# Designing a minibinder for exoenzyme S synthesis protein B

The target is exoenzyme S synthesis protein B from Arsenophonus.

Target sequence: MKHYAILVALCCLNGCIHYQPNDPLQKVVTGKVTMPVRLYKTAEVNIRFYAQTNGRLLLINHLQYRLDLLPLAFTFTASEIYQAQQKIYLQATLAWSDSQFIQATYQQVIENKKKLTINLQPKPCFPDCQY

Starting binder sequence: MLYSDREMDRLRRRAERIERALERFARLLERRGVSANFALFVYGGRPGVEVRWIASSPRAERFFQRVLRRIRRLLQ

In silico complex, binder last:
Amino acid sequence: MKHYAILVALCCLNGCIHYQPNDPLQKVVTGKVTMPVRLYKTAEVNIRFYAQTNGRLLLINHLQYRLDLLPLAFTFTASEIYQAQQKIYLQATLAWSDSQFIQATYQQVIENKKKLTINLQPKPCFPDCQY
Amino acid sequence: MLYSDREMDRLRRRAERIERALERFARLLERRGVSANFALFVYGGRPGVEVRWIASSPRAERFFQRVLRRIRRLLQ
Repeated sequence: MKHYAILVALCCLNGCIHYQPNDPLQKVVTGKVTMPVRLYKTAEVNIRFYAQTNGRLLLINHLQYRLDLLPLAFTFTASEIYQAQQKIYLQATLAWSDSQFIQATYQQVIENKKKLTINLQPKPCFPDCQY
Repeated sequence: MLYSDREMDRLRRRAERIERALERFARLLERRGVSANFALFVYGGRPGVEVRWIASSPRAERFFQRVLRRIRRLLQ
């Protein structure tokens, strides 16, 4: 857990770069998060990936970003568990950084596990969701 | 943070250029024995890139370091 503070500090100065070696046996996934309406304050985007077993969803990866502007372009190295799934359940959420209430969502069963397109849909209460 | 429409358009276009460059670099790096992962985001009005990588050899690592310098210049 000690690694986050160092990596975050490097990301904030002049365009951020930080380093962590990956296991070469893993595969790269790319994705993009969009939304049809603009952000007007800092938001947190969470992207959760689930495998389905015995009627339950198991969280197998979670990405979290704080940002001022969409789109967000991301990659991650797919774990063996991720690669083994025939289908992945994806949940993405957006909330304002000063709030816990979700303002926009995206949920989909994905078949193309390597190139993800996530189009967040504002809730009817956007931008003032309270639950 | 609020952005004017003009600022928003400028930041979006810059981010799109950086994204396309990162996609090209990722493919080039893969051919040269470097597995690299990128995330491009905007925070505090500036584009930022998170990078993770594995190089298959010292030669591949040196190549990756050259690509990193080009990425840093893009972010300036």

All structures and binding effects described here are computed, not measured.

## 1. Arg12Gln, Ala39Leu and Leu68Phe

How do Arg12Gln, Ala39Leu and Leu68Phe in the binder affect complex formation?

Complex formation is predicted to be disfavoured, so the starting design remains the current lead. Originally, binder Ala39 rests against target Tyr65, binder Arg12 grazes target Leu69, and binder Leu68, in the second helix, makes no lasting contact. Leucine may crowd the space alanine fills, but the variant cannot be placed reliably, and no single mutation can be blamed.

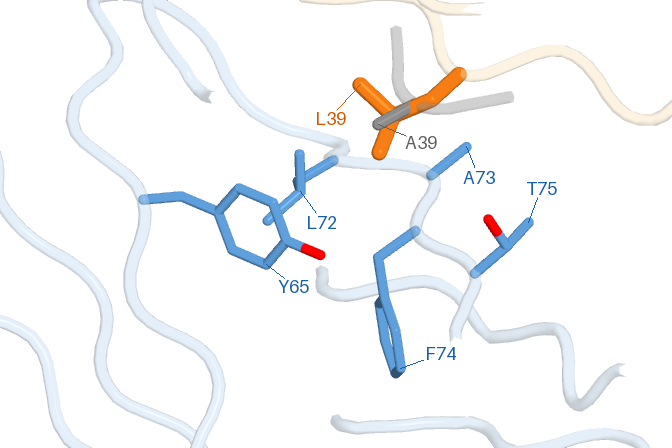
Ala39Leu near target Tyr65 and Phe74, with the old side chain in gray, the new one in orange and target residues in blue. Only one of the repeated predictions is pictured each time, with dashes for its possible hydrogen bonds; some don't hold up in repeat predictions, and the text doesn't count them.

## 2. Leu2Met, Phe38Pro and Glu50Leu

In which direction do Leu2Met, Phe38Pro and Glu50Leu move binding?

Downward: predicted binding deteriorates, and the variant's placement is uncertain. In the current lead, binder Leu2 meets target Tyr40, binder Glu50 skims target Tyr65, and binder Phe38 pairs its backbone with target Thr75. Proline lacks an amide hydrogen and could disrupt that strand pairing, though its effect is not isolated.

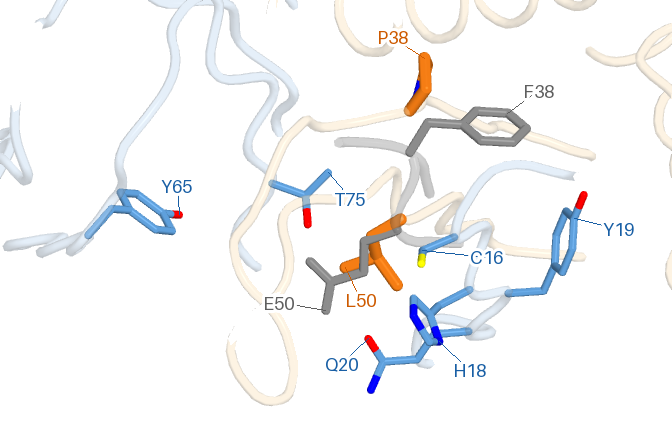
Glu50Leu and Phe38Pro, with target Tyr19, Tyr65 and Thr75.

## 3. Leu2Val, Phe38Leu and Leu40Pro

What's the likely effect of Leu2Val, Phe38Leu and Leu40Pro?

Likely no real change in predicted binding, so the current lead stays. The binder shifts, and its positions 38 and 40 lose their backbone hydrogen bonds to target Thr75 and Ala73. Its residue 2 trades target Tyr40 for Lys41. New backbone bonds from binder Met1 and Tyr3 to target Thr42 and Tyr40 may offset the losses.

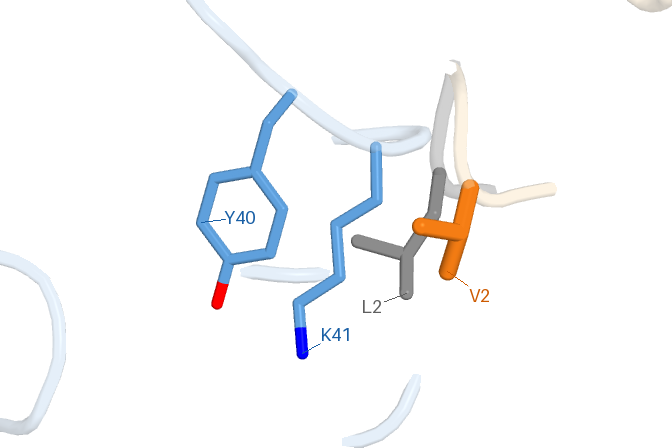
Leu2Val beside target Tyr40 and Lys41, with the old binder overlaid on the new pose.

## 4. Ser56Arg

What impact does Ser56Arg have on binding strength?

Predicted binding strength increases greatly, and this variant becomes the current lead. Neither residue at this loop position holds a steady contact with the target, so the benefit may be indirect. Elsewhere, binder Tyr3 and Arg12 settle against target Leu69, and that arginine gains a hydrogen bond to the backbone of target Leu70.

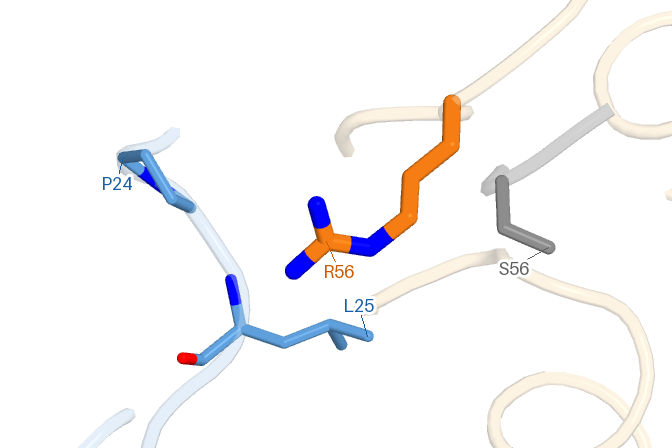
Ser56Arg, with target Pro24 and Leu25.

## 5. Arg12Phe

What does Arg12Phe do to complex formation?

Complex formation is predicted to be strongly disfavoured. From the binder's first helix, phenylalanine still lies against target Leu69 and Pro71, but the hydrogen bond to the target's Leu70 backbone disappears and the binder moves. Arginine seems to suit this target loop because it combines a long packing surface with a hydrogen-bonding tip.

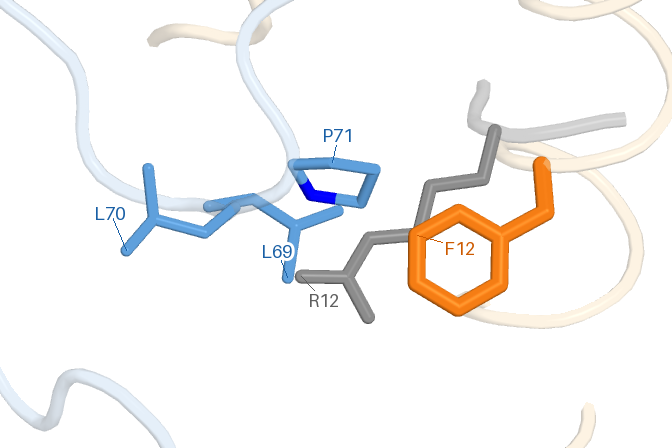
Arg12Phe beside target Leu69, Leu70 and Pro71.

## 6. Arg52Tyr

Which way does binding go with Arg52Tyr?

Sharply downward, according to the prediction. Arg52, on the binder's second strand, only brushes target Leu63 and Phe76, and tyrosine finds no stable partner. The mutation removes a positive charge, but such faint contacts do not explain so large a drop.

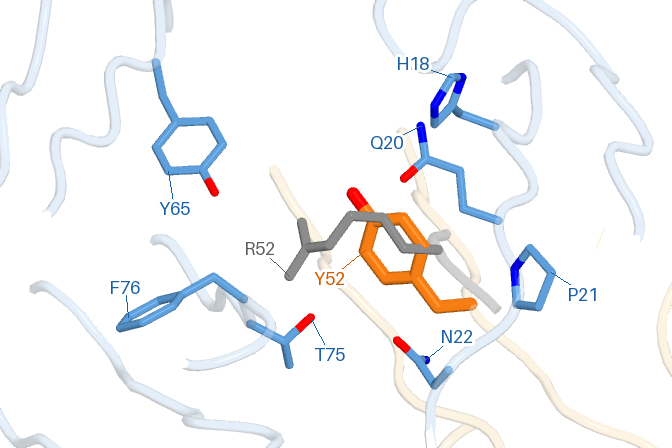
Arg52Tyr, with target Tyr65, Thr75 and Phe76.

## 7. Arg46Trp

What is Arg46Trp likely to do?

A large loss in binding is expected. Arg46, also on the binder's second strand, has no consistent contact with the target, yet the tryptophan variant finds no dependable binding position. The contacts leave this result unexplained.

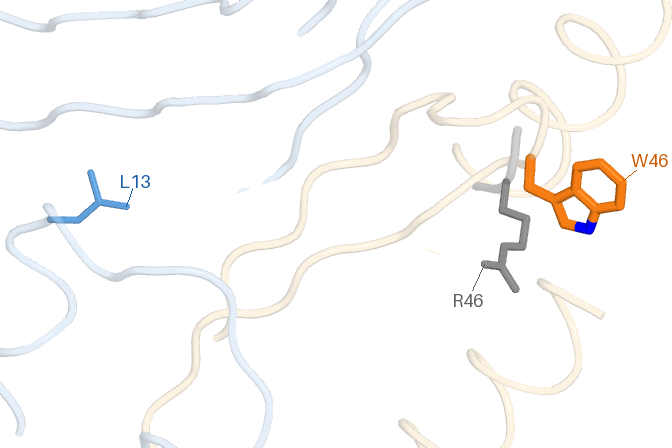
Arg46Trp, with target Leu13.

## 8. Val42Ala

How does binding strength respond to Val42Ala?

Computed binding strength decreases steeply. Val42, on the binder's first strand, pairs its backbone with target Asp68 and presses against target Leu69. With alanine, no trustworthy arrangement emerges. Since alanine can make the same backbone bond, the smaller hydrophobic surface is a plausible cause.

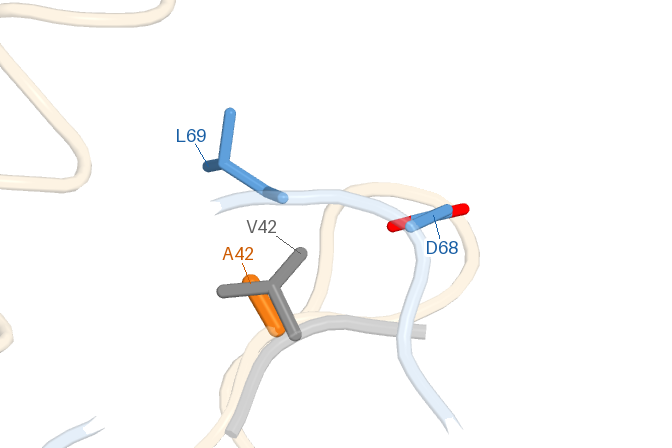
Val42Ala beside target Asp68 and Leu69.

## 9. Arg52Trp

How does complex formation fare with Arg52Trp?

It is predicted to be heavily disfavoured. Arginine's glancing contacts with target Leu63 and Phe76 go, tryptophan makes no steady replacements, and the binder shifts. Together with the tyrosine result, this suggests a preference for a flexible, positive side chain over an aromatic ring.

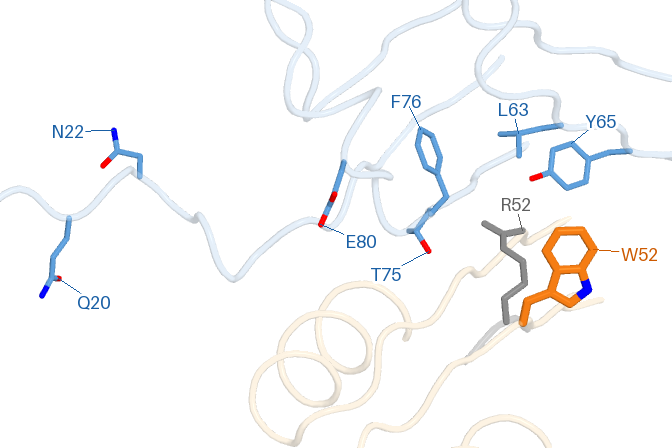
Arg52Trp, with target Leu63, Phe76 and Glu80.

## 10. Phe38Gln, Phe41Ser and Arg52Met

In which direction does binding change with Phe38Gln, Phe41Ser and Arg52Met?

Downward: modelled binding deteriorates greatly, with no reliable placement. In the current lead, binder Phe38 bonds through its backbone to target Thr75, binder Phe41 covers target Leu67, and binder Arg52 lightly meets target Leu63 and Phe76. Losing aromatic bulk, positive charge or both could be responsible.

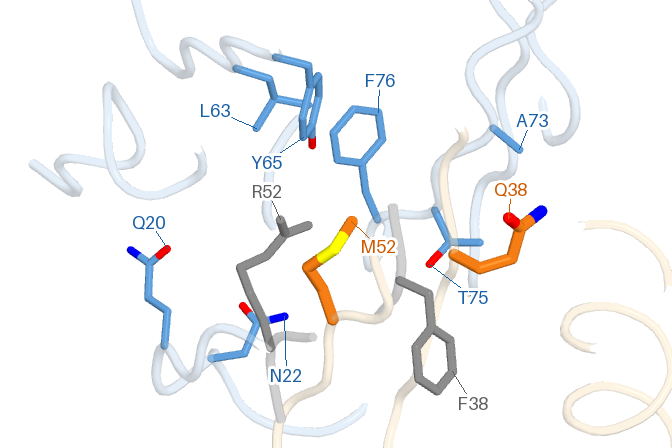
Arg52Met and Phe38Gln near target Leu63, Thr75 and Phe76, with the variant overlaid on the earlier design's pose.

## 11. Ser35His

What effect should we expect from Ser35His?

No real change in binding is predicted, and the mutation is not kept. Serine, on the binder's first strand, just reaches target Thr77, whereas histidine sits against both that residue and target Leu25 as the binder shifts. Extra contact does not necessarily improve a design.

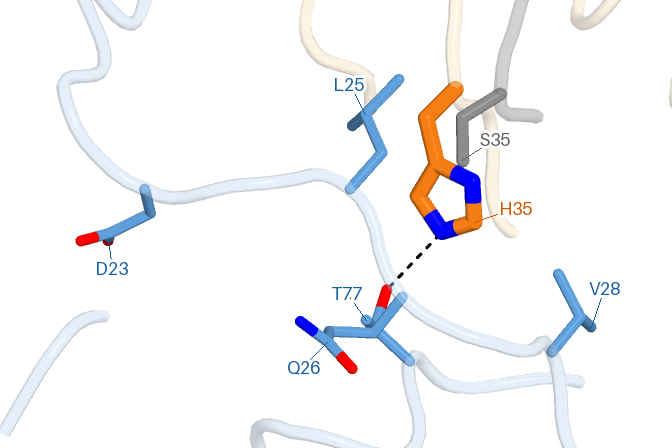
Ser35His near target Leu25 and Thr77.

## 12. Met8Gln

What happens to binding strength with Met8Gln?

Predicted binding strength decreases. Met8, in the binder's first helix, lies against target Arg38 and Leu69. Glutamine keeps only the leucine contact, and the binder repositions. A polar amide probably matches the leucine and the arginine's hydrocarbon stem less well than methionine does.

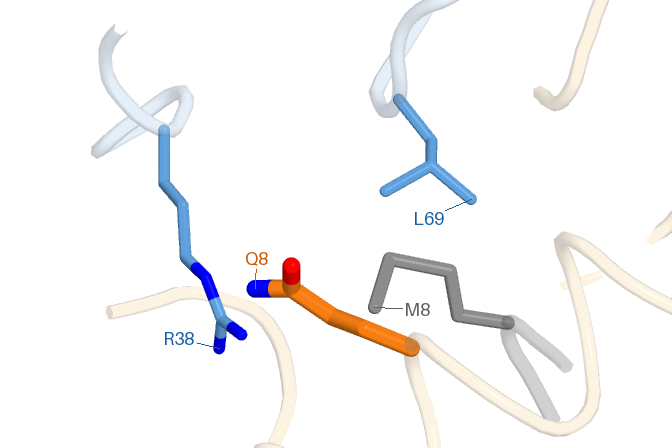
Met8Gln beside target Arg38 and Leu69.

## 13. Asp5Asn, Arg6Glu and Phe41Tyr

How do Asp5Asn, Arg6Glu and Phe41Tyr affect complex formation?

Complex formation is predicted to be strongly favoured, and all three join Ser56Arg in the current lead. Binder position 5 exchanges its salt bridge with target Arg38 for a hydrogen bond, while binder position 6 has no steady contact before or after. Binder Tyr41 preserves the ring contact with target Leu67.

The binder also shifts, and its Asn37 gains hydrogen bonds to target Thr77 and the backbone of target Phe76. These may underlie the gain, but no one mutation can take the credit.

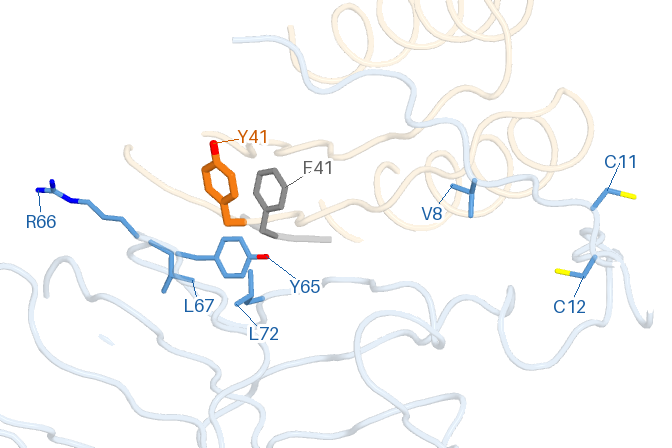
Phe41Tyr, with target Tyr65, Arg66 and Leu67.

## 14. Tyr3Asn

Which way does Tyr3Asn move binding?

Far downward in the prediction, leaving the binder's position in doubt. Tyr3, in the binder's opening loop, hydrogen-bonds to target Asp68 and leans on both it and target Leu69. Asparagine can form hydrogen bonds too, but probably lacks the reach and broad surface to do both jobs.

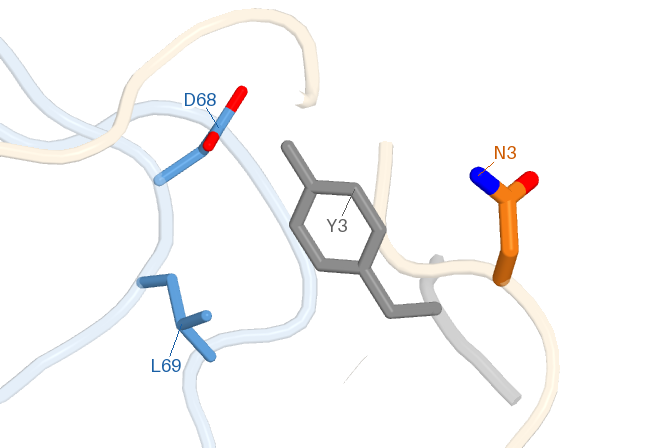
Tyr3Asn near target Asp68 and Leu69, with the variant overlaid on the earlier design's pose.

## 15. Phe38Ile

What's the likely result of Phe38Ile?

Likely a large loss in predicted binding. The backbone pairing with target Thr75 survives, but a further hydrogen bond to that residue goes. As the binder shifts, its Asn37 also loses its hold on target Thr75 and its bond to the target's Phe76 backbone. Isoleucine branches close to the backbone, which may disturb how this strand sits.

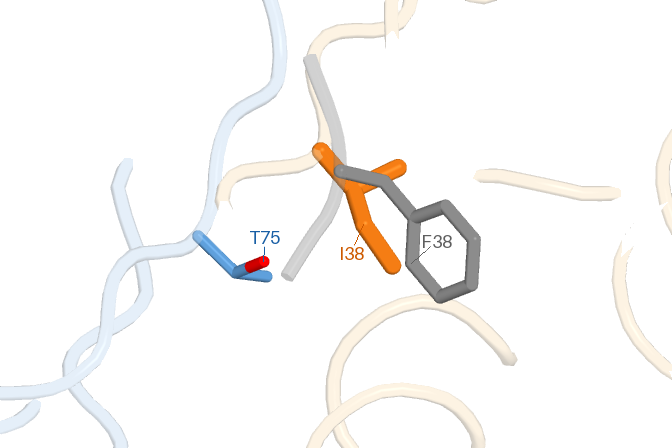
Phe38Ile beside target Thr75.

## 16. Tyr43Leu

What impact does Tyr43Leu have on binding strength?

Predicted binding strength is essentially unaffected, so the current lead keeps tyrosine. Both side chains reach from the binder's first strand to target Arg66 and Leu67, with leucine exchanging target Thr42 for Asp68 as the binder moves. Packing here apparently does not require a ring.

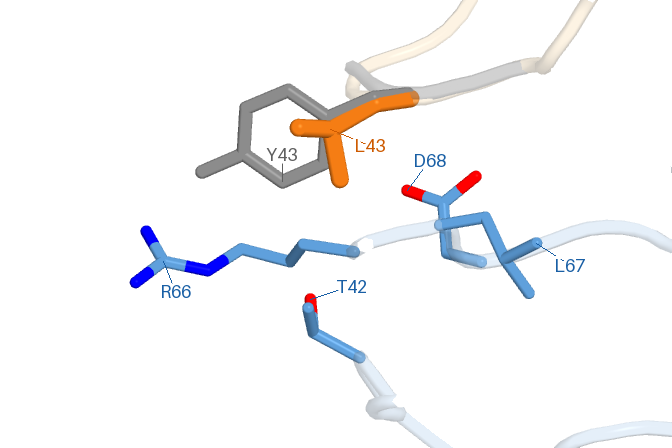
Tyr43Leu among target Thr42, Arg66, Leu67 and Asp68, with the old binder overlaid on the new pose.

## 17. Arg12Ala, Leu40Phe and Arg56Met

What do Arg12Ala, Leu40Phe and Arg56Met mean for complex formation?

It is predicted to be strongly disfavoured. Binder Ala12 scarcely reaches target Leu69 and loses arginine's contacts with target Leu70 and Pro71. Binder Arg56, which by now rests on target Tyr19, gives way to a methionine with no lasting contact. Binder Phe40 retains the backbone bond to target Ala73.

The binder shifts, and a new salt bridge from its Asp9 to target Arg38 apparently cannot compensate. The result echoes Arg12Phe, although the mutations' effects cannot be separated.

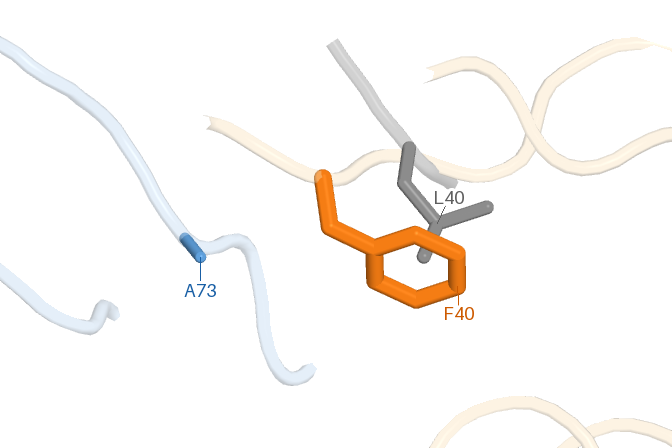
Leu40Phe beside target Ala73.

## What this target wants from a binder

The best design is variant 13, which carries Asp5Asn, Arg6Glu, Phe41Tyr and Ser56Arg. It has a confidently modelled interface and is predicted to bind far better than the starting design.

Final binder sequence: MLYSNEEMDRLRRRAERIERALERFARLLERRGVSANFALYVYGGRPGVEVRWIARSPRAERFFQRVLRRIRRLLQ

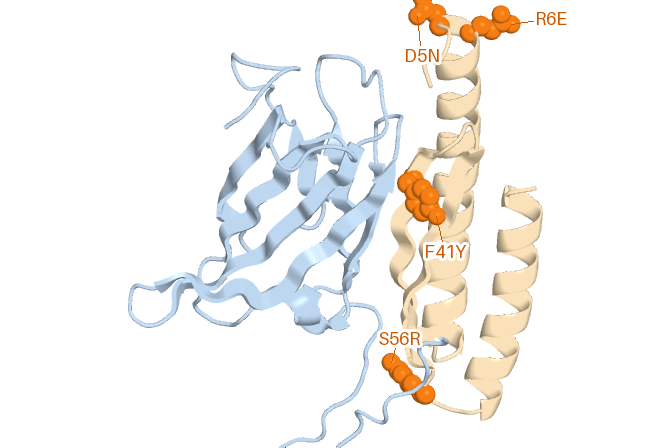
The final complex, with the target in pale blue, the binder in pale orange and side chains that differ from the start as orange spheres.

The predictions favour a binder strand whose backbone at positions 38, 40 and 42 pairs with target Thr75, Ala73 and Asp68. In the best design, this strand also offers a polar Asn37 to target Thr75 through Thr77 and an aromatic Tyr41 to target Leu67. Phenylalanine is preferred to isoleucine at binder position 38, while position 43 accepts tyrosine or leucine.

Around target Leu69, the predictions favour substantial packing from the binder: a ring that can hydrogen-bond at position 3, nonpolar methionine at 8, valine at 42, and arginine at 12, whose tip can reach the target's Leu70 backbone.

They also favour arginine at binder positions 46, 52 and 56. In the final model, binder Arg52 forms a salt bridge with target Glu80 and bonds to the target's Thr75 backbone, and binder Arg56 meets target Tyr19. The role of binder Arg46 remains unclear.

The binder changes they discourage are aromatic replacements at 12, 46 and 52, smaller side chains at 3 and 42, and a polar amide at 8.